Nanobody variants against a Streptomyces DUF2267 domain-containing protein

The nanobody covered a mostly helical surface of its target, a DUF2267 domain-containing protein from Streptomyces. Small and aliphatic side chains lay among charged ones on the helices, and a loop added an arginine, a threonine and a tryptophan. The structures and binding effects described here all came from computation, not experiment.

Target sequence, possibly one domain of the protein: MTYGTFLSEVRDRGNYPDRGEAVRVSEAVMTLLGARLQPASARHLASQLPERMAGTVTHDGRGATTWSEGEFVERVRQATGAENTGVARRHAEAVCQTICDQVSGGERNKLLSQLPSGYAPLFGHPELH

Starting nanobody: EVQLVESGGGVVQPGGSLRLSCAASGFYFGVSNMSWVRQAPGKGPEWVSSINWLNGDTLYADSVKGRFTISRDNSKNTLYLQMNSLRPEDTALYYCARDKSLFEEDPLYYSSQGTLVTVSS

In silico complex, binder last:
Amino acid sequence: MTYGTFLSEVRDRGNYPDRGEAVRVSEAVMTLLGARLQPASARHLASQLPERMAGTVTHDGRGATTWSEGEFVERVRQATGAENTGVARRHAEAVCQTICDQVSGGERNKLLSQLPSGYAPLFGHPELH
Amino acid sequence: EVQLVESGGGVVQPGGSLRLSCAASGFYFGVSNMSWVRQAPGKGPEWVSSINWLNGDTLYADSVKGRFTISRDNSKNTLYLQMNSLRPEDTALYYCARDKSLFEEDPLYYSSQGTLVTVSS
């Protein structure tokens, strides 16, 4: 999908009042998701995203963070100033589920296999054991 | 709308110290790389220092290394520059910048306000 279509989907999923909020939320969630991934995995994900947002998931950090889903959502809350973790979770879901619509089934499976199983619901998948 | 508001500038004698602040709004500061840039009278912009949002790694221009310290407080959406052992050549308008926005509709925003630092006897 295009950059504009990606943002429109994020806006729809998150019920955001304008495109500006969809942009800010997308940037924050994608930046944090990229930091949770190994740098090589983040680059591979980036190759399947709209070109303008691909660099948002890549990073020059020392390696992946080890955030649980709960820690990830809390960082989304802090980054966005969300009122509570429920709002922050909805931000994360809006962006992560839009990513799932963009990437191949193979990339989605690779992404989810790298993350703790608690992340699966953020991507619209049931948690599996 | 991105806003960056610098403060803490002033007149100081050589060898003195100042601490600059940059209050940020309109974007998610805690996931942004941030920089200080200065512009001396009659010269173009000069990059001074940067700080990485994820790991906190810092970079400095050779001209300020060992004398200036960049830092950030994400709970206050504030970027800092501690300037020690100031020299006359540090005289400039100092402003902060958000490093790159990767989305087409989010312009890079550099405050035109800045804060003036004058180092003179």

Numbering ran sequentially along each chain, without an antibody scheme. At the start, binder Y28, V31, W53 and F103 lay against the helices, and binder L54 met target T65 in the loop. Binder D57 and R98 formed salt bridges with target R62 and E27, respectively. Each step mutated the parent, meaning the best design so far, and only an improvement replaced it.

Step 1 tested G26D, and the predicted effect on binding was about neutral. Glycine and aspartate both only grazed target R24, so the added charge found no salt bridge. The parent stayed.

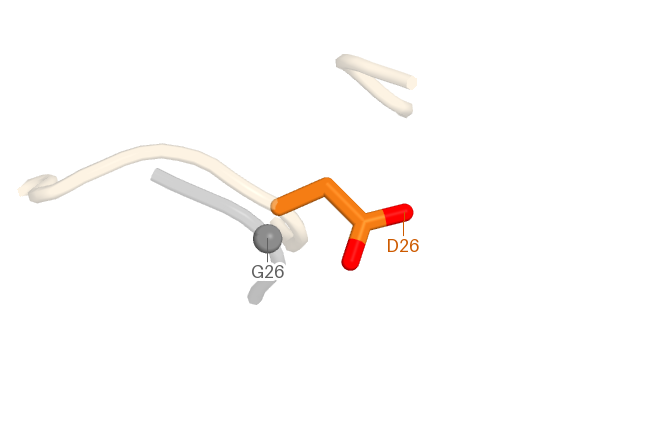
G26D, with no target residue near enough to draw; close-ups show the old side chain in gray, the new one in orange and target residues in blue. The close-ups each come from a single predicted structure, whose polar contacts are dashed; only those that persist from model to model count as bonds in the text.

In step 2, swapping V31Q into the parent impaired predicted binding. Valine had sat against target A28, T31 and L32, and the variant could not be placed reliably. A longer, polar side chain probably suited this largely nonpolar patch poorly.

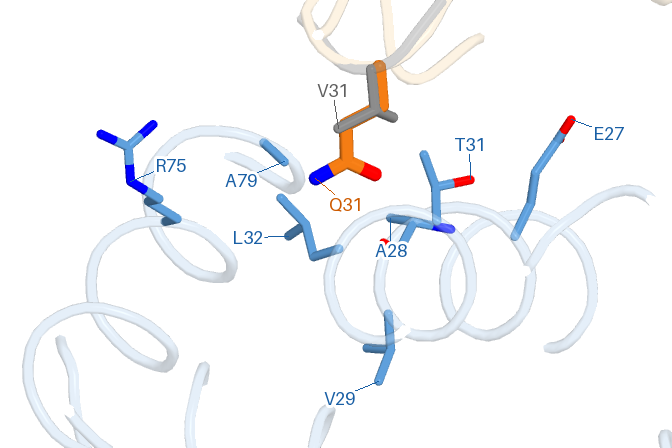
V31Q laid onto the parent's pose, near target A28, T31, L32 and A79.

Y28I+D57W, in step 3, was predicted to reduce affinity. The tyrosine had rested on target R24, A28, A79 and T80, while the aspartate had paired with target R62. No dependable pose emerged, and either the lost ring or the lost charge could have contributed.

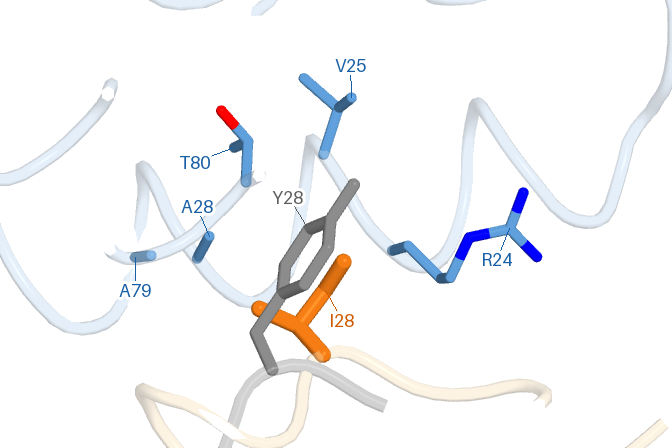
Y28I beside target R24, A28, A79 and T80.

With Y28L+F103Y in step 4, the modelled nanobody bound less tightly. One mutation removed that same ring, and the other added a hydroxyl to the phenylalanine touching target V23. The pose was uncertain, and their effects could not be separated.

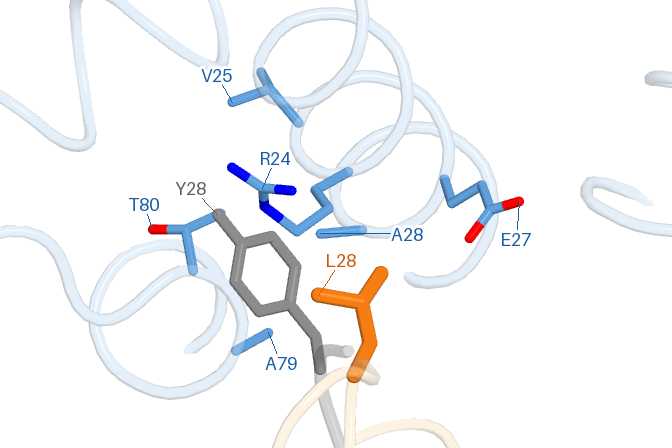
Y28L among target R24, A28, A79 and T80.

Step 5 tested N52R+F103M, and the computed verdict was roughly neutral. Arginine turned a marginal contact with target D60 into a salt bridge, whereas methionine only brushed target V23, E27 and R52. A gain may have offset looser packing, and neither mutation was kept.

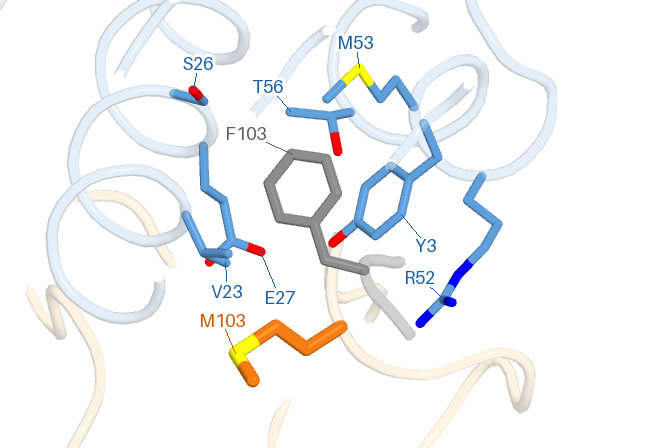
F103M with target V23, E27, R52 and their neighbors.

Introduced in step 6, W53Y+F103W left predicted binding about unchanged. Binder Y53 retained target T31 but lost the tryptophan's contacts with target L32 and A35. Binder W103 kept target V23 and added a backbone hydrogen bond to target R52. These changes may have cancelled, and the starting design remained the parent.

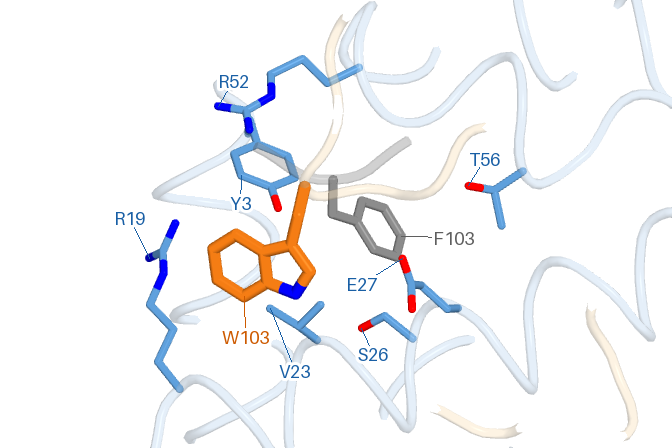
F103W near target Y3, V23, E27 and R52.

Y28S+L102S, in step 7, was predicted to enhance affinity. Binder S28 traded the tyrosine's broad contact for a hold on target A79, including a hydrogen bond to its backbone. Binder position 102 remained peripheral. Elsewhere, binder V31 reached target A79, and binder F103 gained contact with target M30 and a backbone hydrogen bond to target E27. Shedding bulk may have let the loops settle closer, though neither mutation could be credited alone. Both were carried forward.

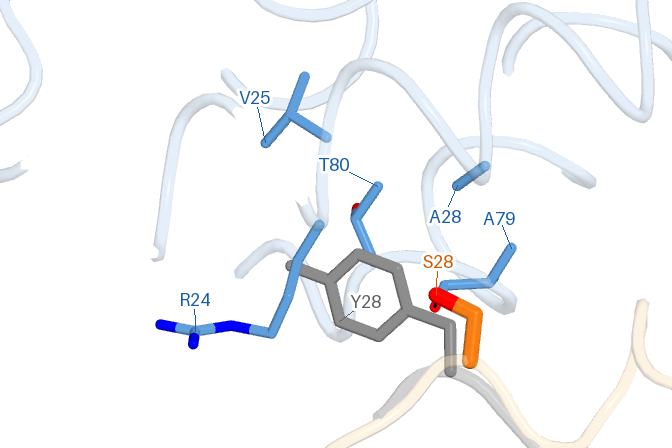
Y28S beside target R24, A28, A79 and T80.

With S28F+V31S in step 8, the nanobody was expected to bind less tightly than this new parent. Phenylalanine lay against target R24, V25 and T80, while binder S31 took over hydrogen bonding to target A79 but gave up target T31 and L32. Binder W53 shifted from target A35 to A79. Target E27 lost its bonds to binder R98 and F103 and gained others to binder S101 and S102. The new contacts apparently did not repay the lost packing and salt bridge.

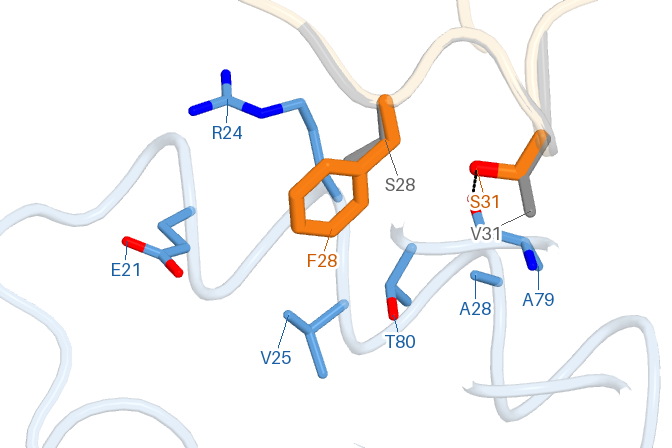
S28F+V31S near target R24, V25, A79 and T80, with the parent laid onto the new pose.

Step 9 tested W53R, and the verdict was a large predicted loss. Tryptophan had covered target T31, L32 and A35, and the variant had no reliable placement. A flexible, charged side chain was probably a poor substitute for a broad ring on this uncharged stretch of helix.

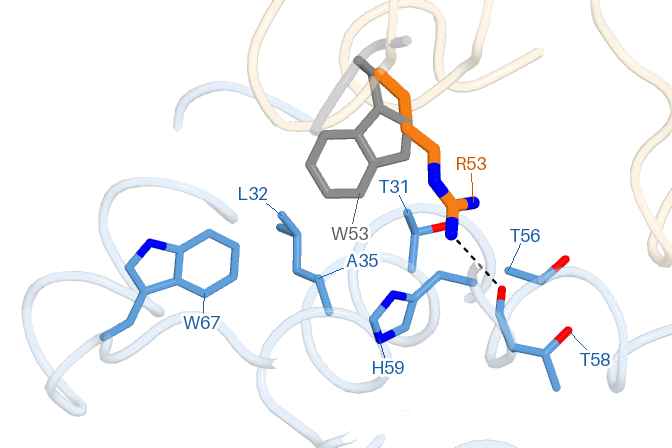
W53R facing target T31, L32 and A35.

Swapped into the parent in step 10, S28G+F103Y severely impaired predicted binding. Glycine removed the hydroxyl that had bonded to target A79. Tyrosine added one to a ring nestled among target Y3, S26, E27, M30, M53 and T56. A looser loop or a crowded ring were both plausible, but there was no trustworthy pose to distinguish them.

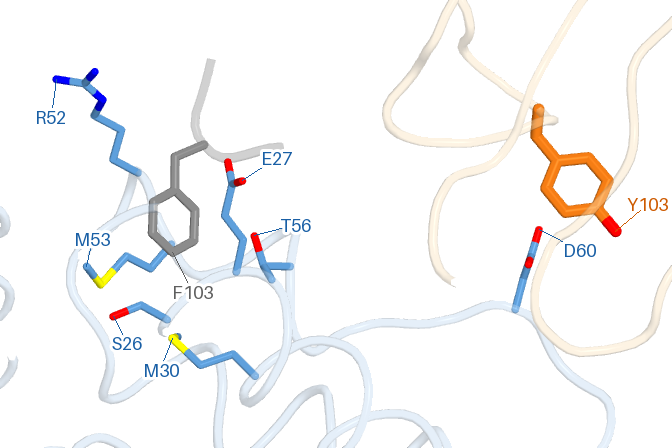
F103Y laid onto the parent's pose, among target S26, E27, M30, M53 and T56.

S28F+L54H, in step 11, was predicted to reduce affinity sharply. It removed the same serine hydroxyl and replaced the leucine against target T65 with a more polar ring. The complex could not be modelled with confidence, leaving the cause unresolved.

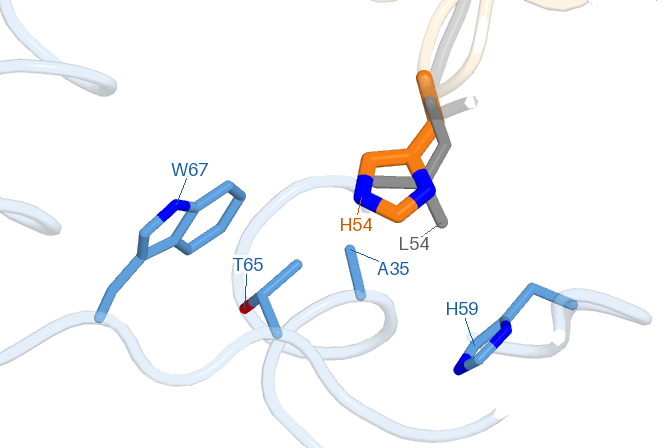
L54H near target A35, H59, T65 and W67.

With S28P in step 12, the modelled nanobody bound more tightly. Proline gave up the hydrogen bond to target A79 and settled against target E27 and A28. Binder E104 gained a hydrogen bond to target Y3, although binder F103 lost target M30. The compact ring may have fitted the helix while stiffening the binder's loop. This variant became the parent.

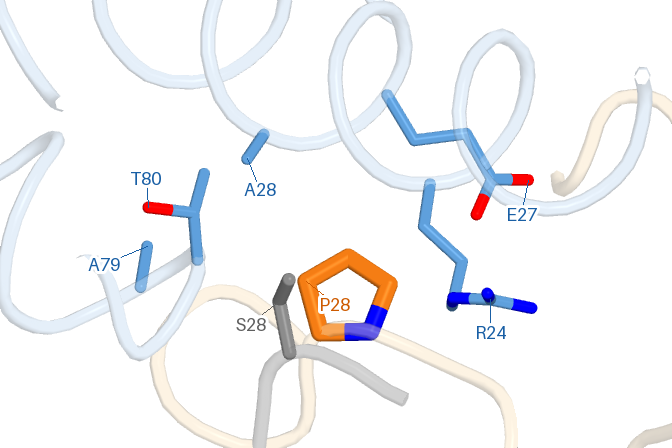
S28P beside target E27, A28 and A79.

Step 13 tested G26F+N55D, and the verdict was a predicted gain. Phenylalanine, like glycine, only skimmed target R24. Aspartate formed a salt bridge with target R62, which asparagine had scarcely reached. Binder N52 also met that arginine, and binder F103 regained target M30. The charge pair seemed the likelier cause, but it was not tested alone. Both mutations were kept.

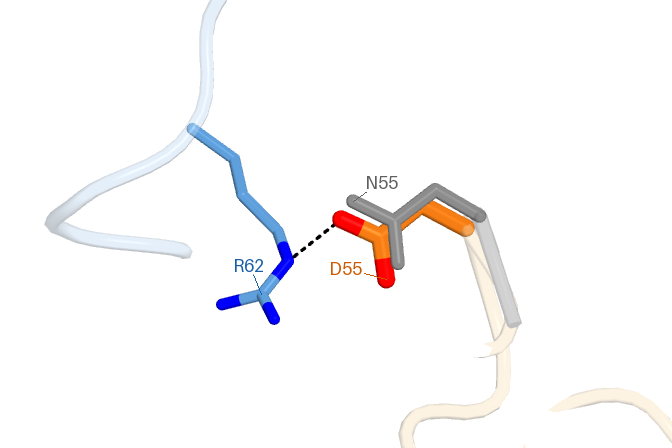
N55D with target R62.

Introduced in step 14, V31L+F103Y greatly weakened predicted binding. Leucine kept valine's contacts with target T31, L32 and A79 and added target A28. Tyrosine, however, made no lasting contact, forfeiting phenylalanine's extensive packing and its backbone hydrogen bond to target E27. That pointed to binder position 103, although the larger leucine could have contributed.

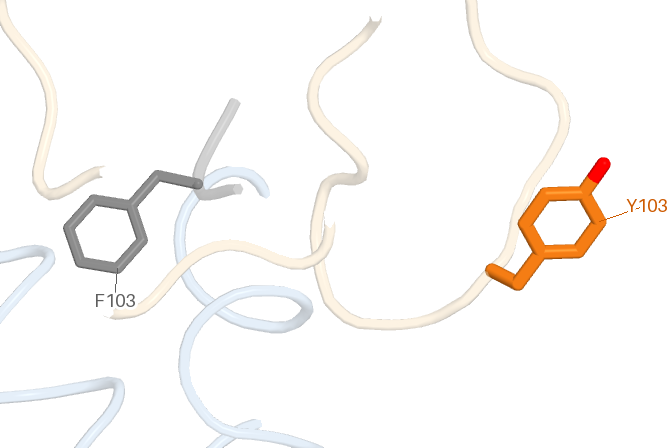
F103Y with the parent laid onto the new pose and no target residue near enough to draw.

F103L, in step 15, was predicted to reduce affinity. Leucine occupied much of the same site but missed target V23 and M30, and its backbone bonded to target Y3 and R52 instead of E27. Binder V31 also lost target A79. The smaller side chain seemed to fill the site less completely, and the parent stayed.

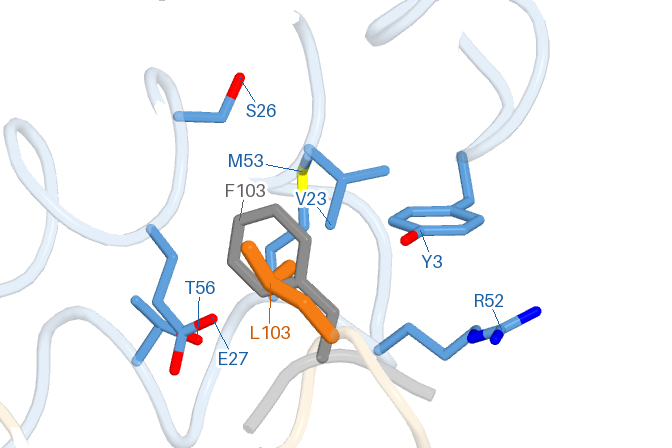
F103L among target Y3, V23, S26, E27, R52, M53 and T56.

The best design came from step 13 and carried G26F+Y28P+N55D+L102S relative to the start. Its predicted binding was far better than the starting nanobody's, with moderate confidence in the modelled interface.

Final nanobody: EVQLVESGGGVVQPGGSLRLSCAASFFPFGVSNMSWVRQAPGKGPEWVSSINWLDGDTLYADSVKGRFTISRDNSKNTLYLQMNSLRPEDTALYYCARDKSSFEEDPLYYSSQGTLVTVSS

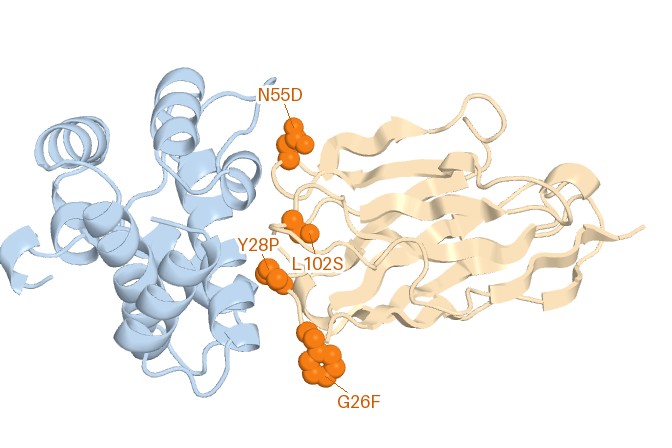
The final complex, with the target in pale blue, the binder in pale orange and side chains that differ from the start as orange spheres.

Overall, the predictions favored nonpolar anchors on the helices: phenylalanine at binder 103 among target V23, M30 and M53, and valine at binder 31 with tryptophan at 53 over target T31 and L32. Compact proline suited binder 28, and the best design kept leucine at binder 54 against target T65 and W67. Complementary charges completed the interface, pairing binder D55 with target R62, binder R98 with target E27 and binder E104 with target R52. The predictions disfavored glutamine at binder 31, arginine at 53 and leucine at 103. Every variant with tyrosine at binder 103 or phenylalanine at 28 also fared worse, though always alongside another mutation.